# Designing a minibinder against a DUF5618 protein

The target is a DUF5618 domain-containing protein from Bacteroidota, possibly just one domain of it.

Target sequence: MKKKDSIEKARQYVEKAKKILEKNGKFYEATETYQNNKCVKRAGNRLWKACLIALEAAFPNVEGKGRILVDKYKEVAQCDKKLHDCIFNTYYITYLAMGYDGTSVKTITDVGFEYANLLIDHCAILCNQQKI

Starting binder: MSLEEFVEELIRSASEEAFREINRELEKALKRYEKVPKDSPEGRRLKRKLRILTAALAELFLAWKRKNQ

All structures and binding outcomes here are computed predictions, not measurements.

## 1. L62T

Problem: The starting binder is our first parent sequence. Its Leu62, in helix 3, rests against the target's Val111. What does L62T do?

Solution: It is predicted to destabilize the complex greatly. Thr62 only grazes Val111, and binder Glu16 loses its salt bridge to target Lys81. Threonine is probably too short and polar for this hydrophobic contact.

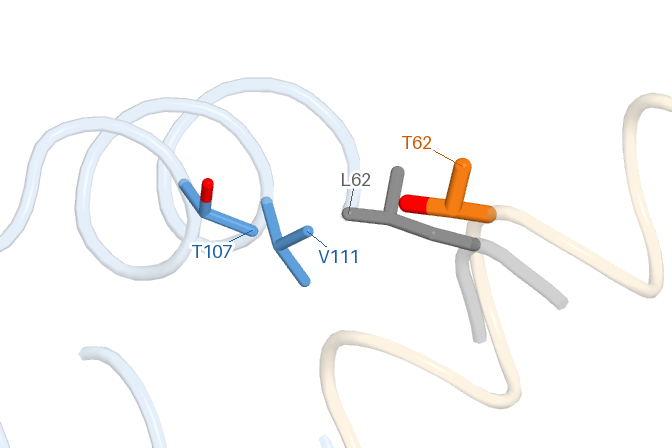
L62T near target Thr107 and Val111, with the old side chain gray, the new one orange and target residues blue. Throughout, dashed lines are the polar contacts of just the one model drawn; the discussion ignores those that don't recur across predictions.

## 2. E16Q+L30N+F61L

Problem: In binder helix 2, Glu16 pairs with target Lys81 and Leu30 touches target Leu96. In helix 3, Phe61 covers target Val111, Glu114, Tyr115 and Leu118. What if all three change?

Solution: The predicted loss is large, and the binder cannot be placed reliably. Shrinking Phe61's broad contact may matter, but no edit is isolated.

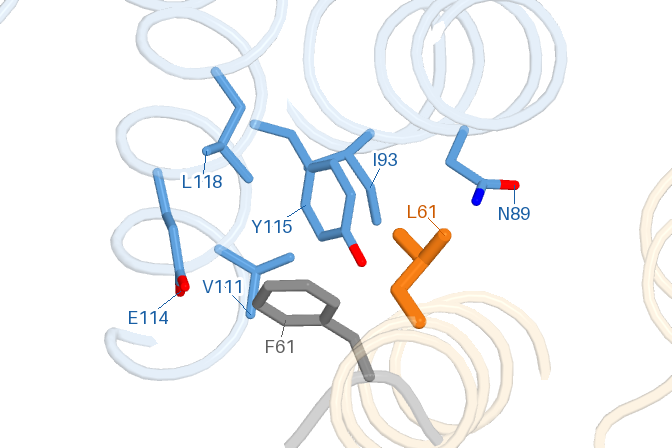
F61L with target Val111, Glu114, Tyr115 and Leu118.

## 3. E16R+K31G+K65R

Problem: Binder Glu16 bridges to target Lys81, binder Lys31 sits near the like-charged target Arg67, and binder Lys65 bridges to target Glu114. How does this trio fare?

Solution: It brings a large predicted loss. Arg65 keeps its bridge, but Arg16 hardly reaches the target and Gly31 makes no lasting contact. Binder Glu27 also loses target Arg67, and binder Leu57 loses target Tyr92. Fewer salt bridges and a helix-loosening glycine could both contribute.

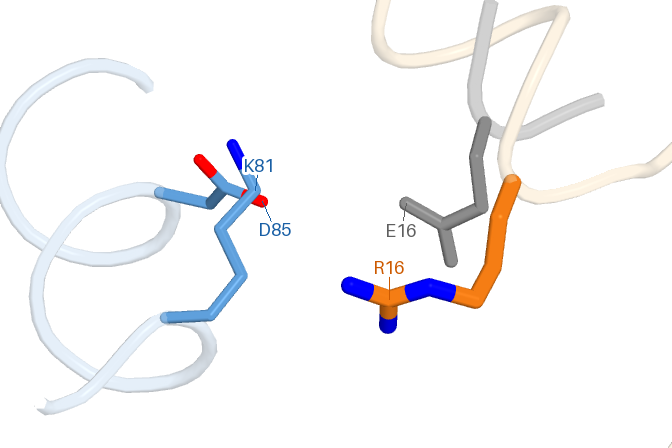
E16R with target Lys81 and Asp85.

## 4. R20D

Problem: Binder Arg20, in helix 2, lies near the target's positive Lys81. What follows from reversing its charge?

Solution: R20D is predicted to stabilize the complex and joins the parent sequence. Asp20 takes over the Lys81 salt bridge from binder Glu16. Turning repulsion into attraction apparently outweighs its nearness to the target's negative Asp85.

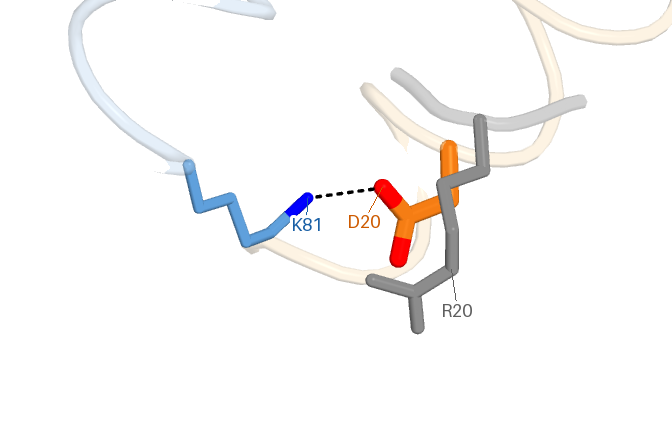
R20D with target Lys81.

## 5. T54N

Problem: Binder Thr54, in helix 3, now leans on target Tyr92. Can asparagine stand in?

Solution: The result is a predicted loss. Asn54 touches Tyr92 and also target Ala97, so contacts alone do not explain it. Its more polar amide may suit this surface less well.

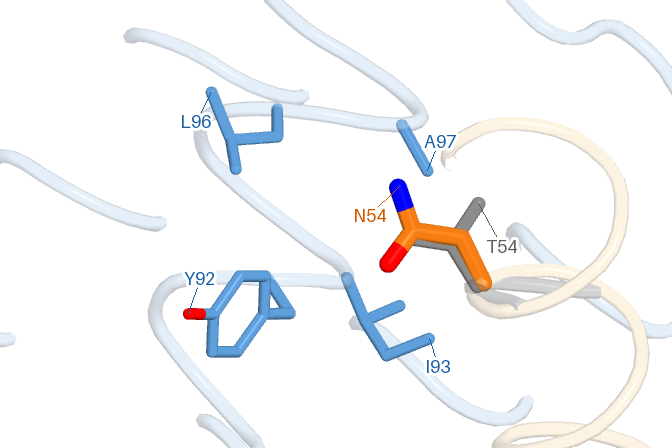
T54N with target Tyr92, Ile93, Leu96 and Ala97.

## 6. L30Q

Problem: Binder Leu30 lies against target Arg67 and Leu96. Does it matter if it becomes polar?

Solution: Predicted stability is about unchanged, and the parent sequence keeps leucine. Gln30 touches target Tyr92 and Leu96, while binder Thr54 loses Tyr92. Glutamine's methylene groups may offer enough nonpolar surface.

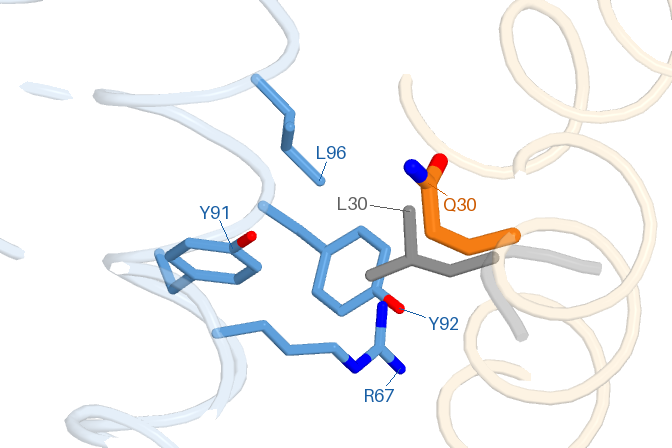
L30Q with target Arg67, Tyr91, Tyr92 and Leu96.

## 7. A58D

Problem: Binder Ala58, in helix 3, nestles against target Ile108 and Val111. What does aspartate do here?

Solution: A58D is predicted to destabilize the complex severely, leaving the binding mode uncertain. Burying a charge against two hydrophobic side chains is probably costly.

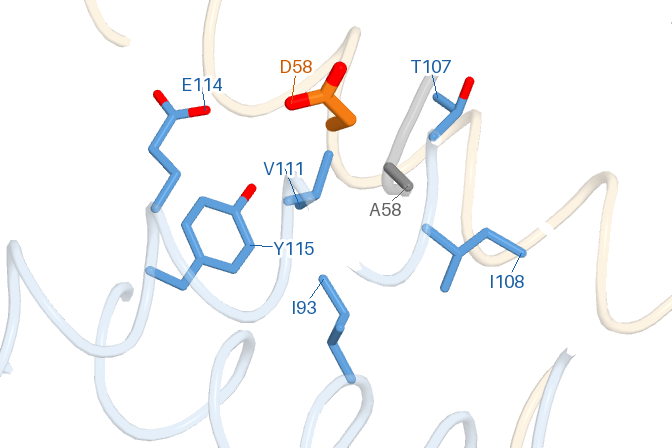
A58D with target Ile93, Ile108, Val111 and their neighbours.

## 8. K31A+R51Y+A58E

Problem: Binder Lys31 brushes target Arg67, binder Arg51 bridges to target Asp101, and binder Ala58 meets target Ile108 and Val111. What comes of replacing them together?

Solution: A large predicted loss follows, with no dependable placement. Glu58 echoes the charge of the previous design, but removing Arg51's salt bridge may also count.

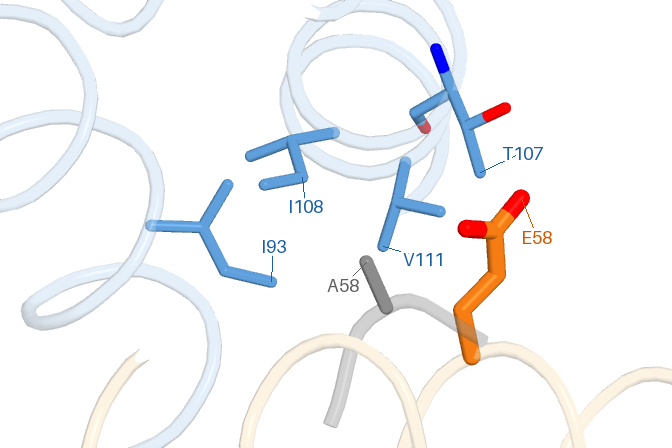
A58E with target Ile93, Thr107, Ile108 and Val111.

## 9. E27V+A55V+L57R

Problem: Binder Glu27 now pairs with target Lys74 and touches target Phe88. Binder Ala55 skims target Ile108, and binder Leu57 contacts target Asn89 and Ile93. How do these three edits play out?

Solution: They are predicted to destabilize the complex greatly, and its geometry becomes doubtful. Removing a salt bridge and putting a charge beside Ile93 are both plausible causes.

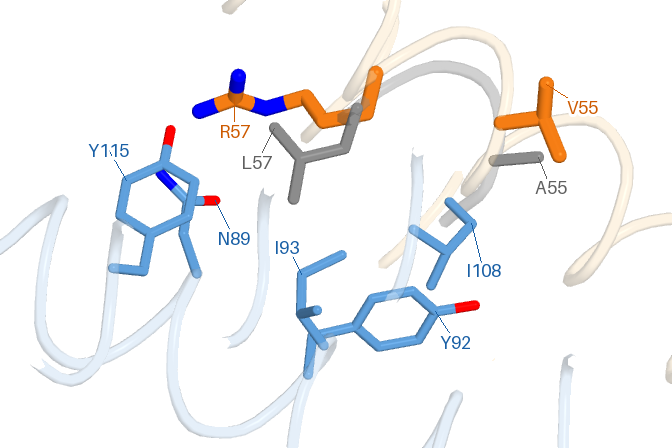
L57R and A55V with target Asn89, Tyr92, Ile93, Ile108 and Tyr115.

## 10. K65P

Problem: Binder Lys65, late in helix 3, lies along target Glu114 and forms a salt bridge with it. What does proline change?

Solution: We see a large predicted loss. Pro65 has no persistent target contact. Proline removes the charge and lacks the backbone NH that helices use for hydrogen bonding, and either could be responsible.

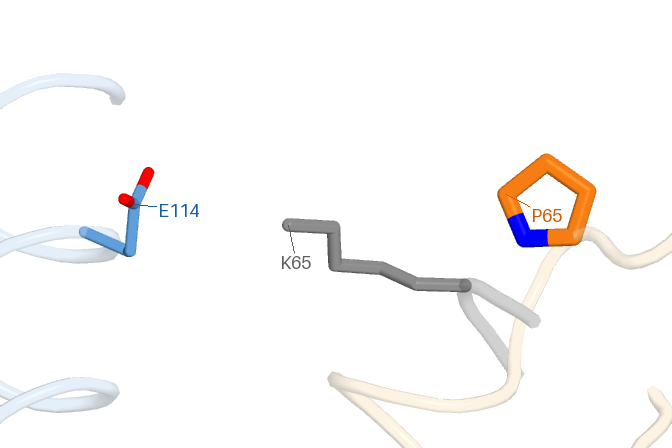
K65P with target Glu114.

## 11. K47F

Problem: Binder Lys47, in helix 3, forms a salt bridge with target Asp101. What happens with an aromatic ring in its place?

Solution: K47F gives a predicted gain and enters the parent sequence. Phe47 lies against target Tyr100 and Asp101, and binder Tyr33 settles onto Tyr100 too, although binder Leu30 leaves target Leu96. This aromatic cluster seems worth more than the bridge, perhaps because binder Arg51 can also pair with Asp101.

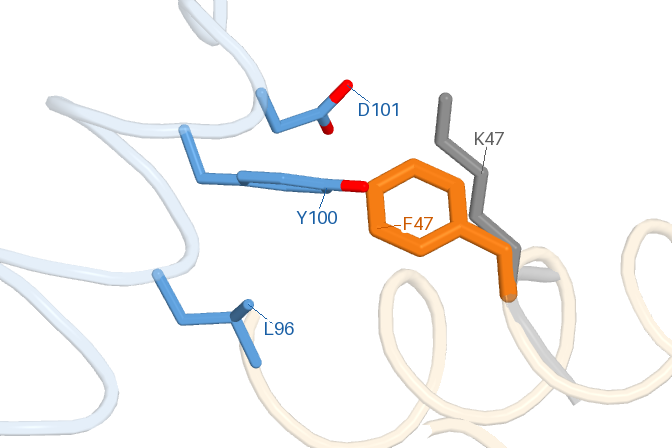
K47F with target Leu96, Tyr100 and Asp101.

## 12. K31R

Problem: Binder Lys31, in helix 2, now presses against target Arg67. Does arginine behave differently?

Solution: The prediction is essentially neutral, so the edit is set aside. Arg31 makes only slight contact with Arg67, and binder Glu27 loses its bridge to target Lys74. Keeping the same charge presumably leaves the mismatch in place.

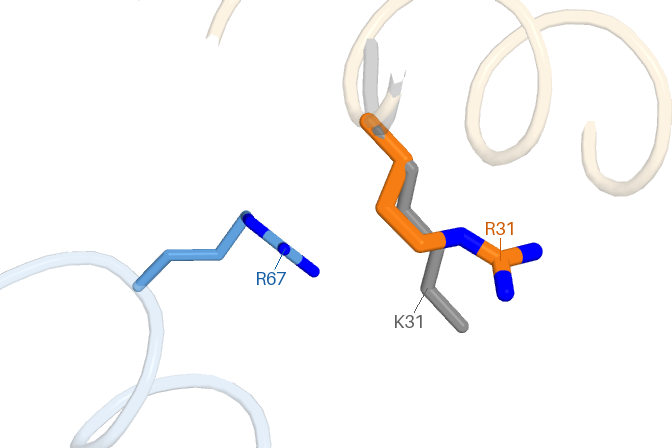
K31R with target Arg67.

## 13. F19Y

Problem: Binder Phe19, in helix 2, lightly touches target Asn89 and Tyr115. What is the effect of one added hydroxyl?

Solution: It is predicted to destabilize the complex sharply. Tyr19 makes the same faint contacts, and binder Glu16 even regains target Lys81, so the contacts offer no explanation.

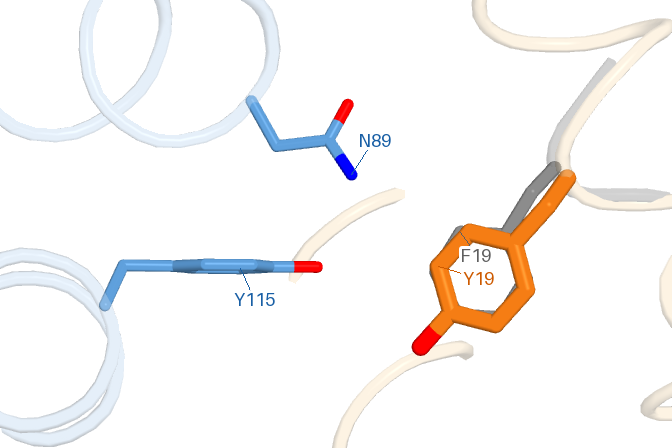
F19Y with target Asn89 and Tyr115.

## 14. A58G

Problem: Binder Ala58 offers only a methyl group to target Ile108 and Val111. What if that is removed?

Solution: The predicted loss is large. Gly58 scarcely reaches those two or target Ile93. Alanine probably fills a small hydrophobic space while supporting the helix, which neither glycine nor aspartate does well.

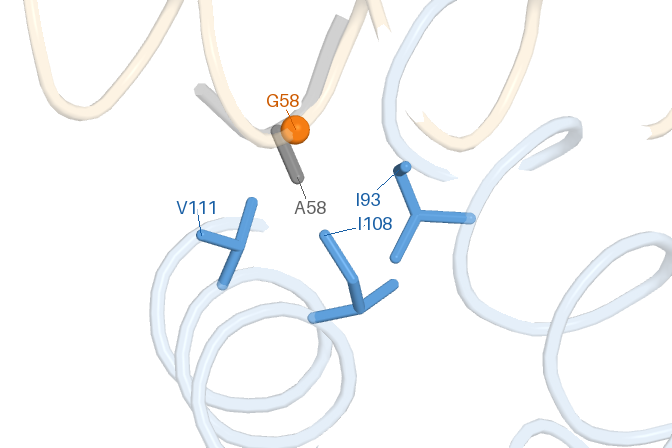
A58G with target Ile93, Ile108 and Val111.

## 15. N23G

Problem: Binder Asn23, in helix 2, rests on target Phe88. How does glycine compare?

Solution: Predicted stability hardly moves, and the parent sequence stands. Gly23 retains only a trace of that contact, suggesting that asparagine contributes little here.

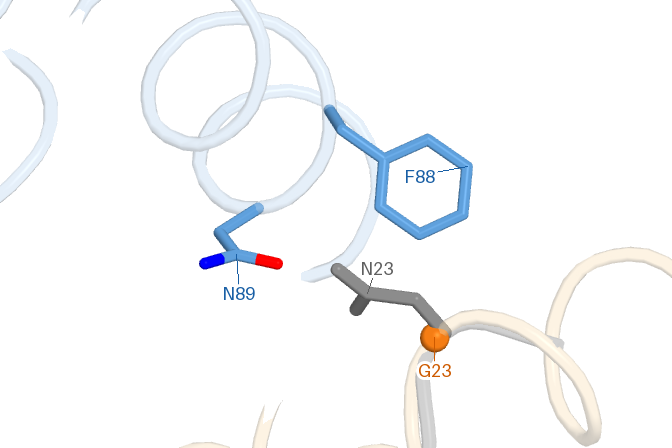
N23G with target Phe88 and Asn89.

## 16. L30K+T54K+A55S

Problem: Binder Leu30 touches target Arg67 and Tyr91, binder Thr54 meets target Tyr92, and binder Ala55 skims target Ile108. What do two lysines and a serine do?

Solution: Together they cause a large predicted loss, with no trustworthy arrangement of the chains. Lys30 might repel Arg67 and Lys54 might crowd Tyr92, but their effects cannot be separated.

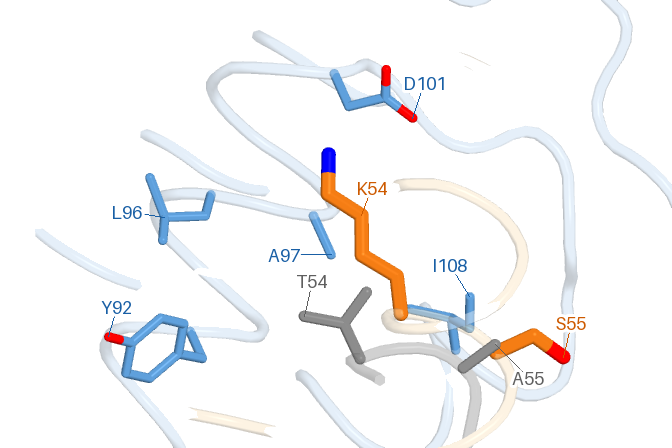
T54K and A55S with target Tyr92, Leu96, Ala97, Asp101 and Ile108.

## 17. Y33G+L57V+A58H

Problem: Binder Tyr33 lies against target Tyr100 and hydrogen-bonds to it. Binder Leu57 contacts target Asn89 and Ile93, and binder Ala58 contacts target Ile108 and Val111. Where do these edits lead?

Solution: They are predicted to destabilize the complex greatly, leaving its structure unsettled. The missing ring, the shorter Val57 and the bulky His58 could each play a part.

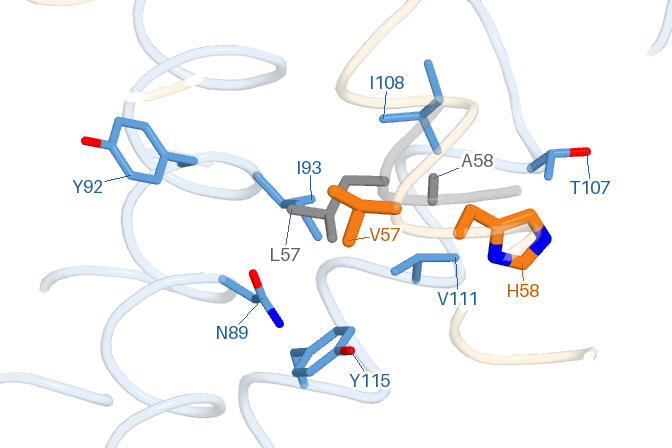
A58H and L57V with target Asn89, Ile93, Ile108, Val111 and their neighbours.

## 18. S2T+N23R+K31D

Problem: Binder Ser2 sits in a loop without regular target contact, binder Asn23 touches target Phe88, and binder Lys31 abuts target Arg67. What does this combination do?

Solution: It is predicted to stabilize the complex, and all three edits join the parent sequence. Arg23 bridges to target Asp85, hydrogen-bonds to target Asn89 and lies against Phe88, though it nears the positive target Lys81. Asp31 pairs with Arg67, as does binder Glu27, which also hydrogen-bonds to target Tyr92. Thr2 stays out of the interface. Better charge matching is the likely reason, but no single edit can be credited.

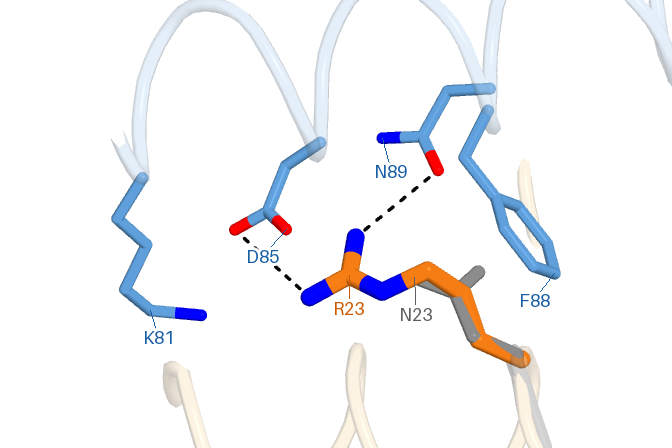
N23R with target Lys81, Asp85, Phe88 and Asn89.

## 19. F47Y

Problem: Binder Phe47 lies against target Tyr100 and Asp101. What does a hydroxyl do on this ring?

Solution: Predicted stability stays about level, so phenylalanine remains. Tyr47 keeps both contacts and hydrogen-bonds to Asp101, while binder Leu50 loses target Leu96. The ring itself seems to be what counts.

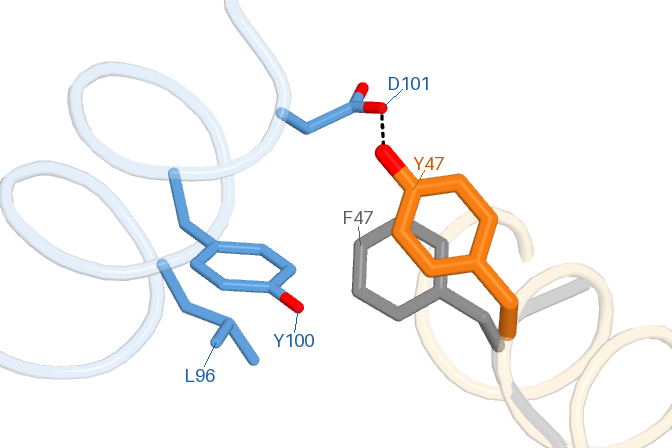
F47Y with target Leu96, Tyr100 and Asp101.

## What this target wants

The best design overall is design 18, carrying S2T+R20D+N23R+K31D+K47F. It shows a large predicted gain over the starting binder, with a confidently modelled interface.

Final binder: MTLEEFVEELIRSASEEAFDEIRRELEKALDRYEKVPKDSPEGRRLFRKLRILTAALAELFLAWKRKNQ

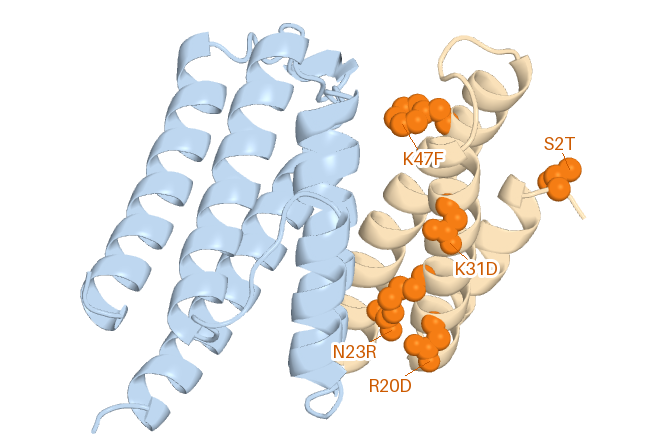
The final complex, with the target pale blue, the binder pale orange and side chains that differ from the start as orange spheres.

The predictions favor close hydrophobic contact from binder helix 3: Ala58 against target Ile108 and Val111, and Leu62 against Val111. Binder Leu57 on target Ile93 and binder Phe61 on target Val111, Tyr115 and Leu118 extend this patch, though neither is edited alone. Near target Tyr100, they favor an aromatic ring at binder position 47, alongside binder Tyr33.

Around these contacts, they favor complementary charges. The binder's acidic Asp20 meets target Lys81, and its Glu27, Asp31 and Glu34 meet target Arg67, with Glu27 also reaching target Lys74. Its basic Arg23, Arg51 and Lys65 meet target Asp85, Asp101 and Glu114, respectively.

Binder position 30 tolerates glutamine. The predictions argue against aspartate or glycine at binder position 58, threonine at 62, proline at 65, tyrosine at 19 and, less strongly, asparagine at 54.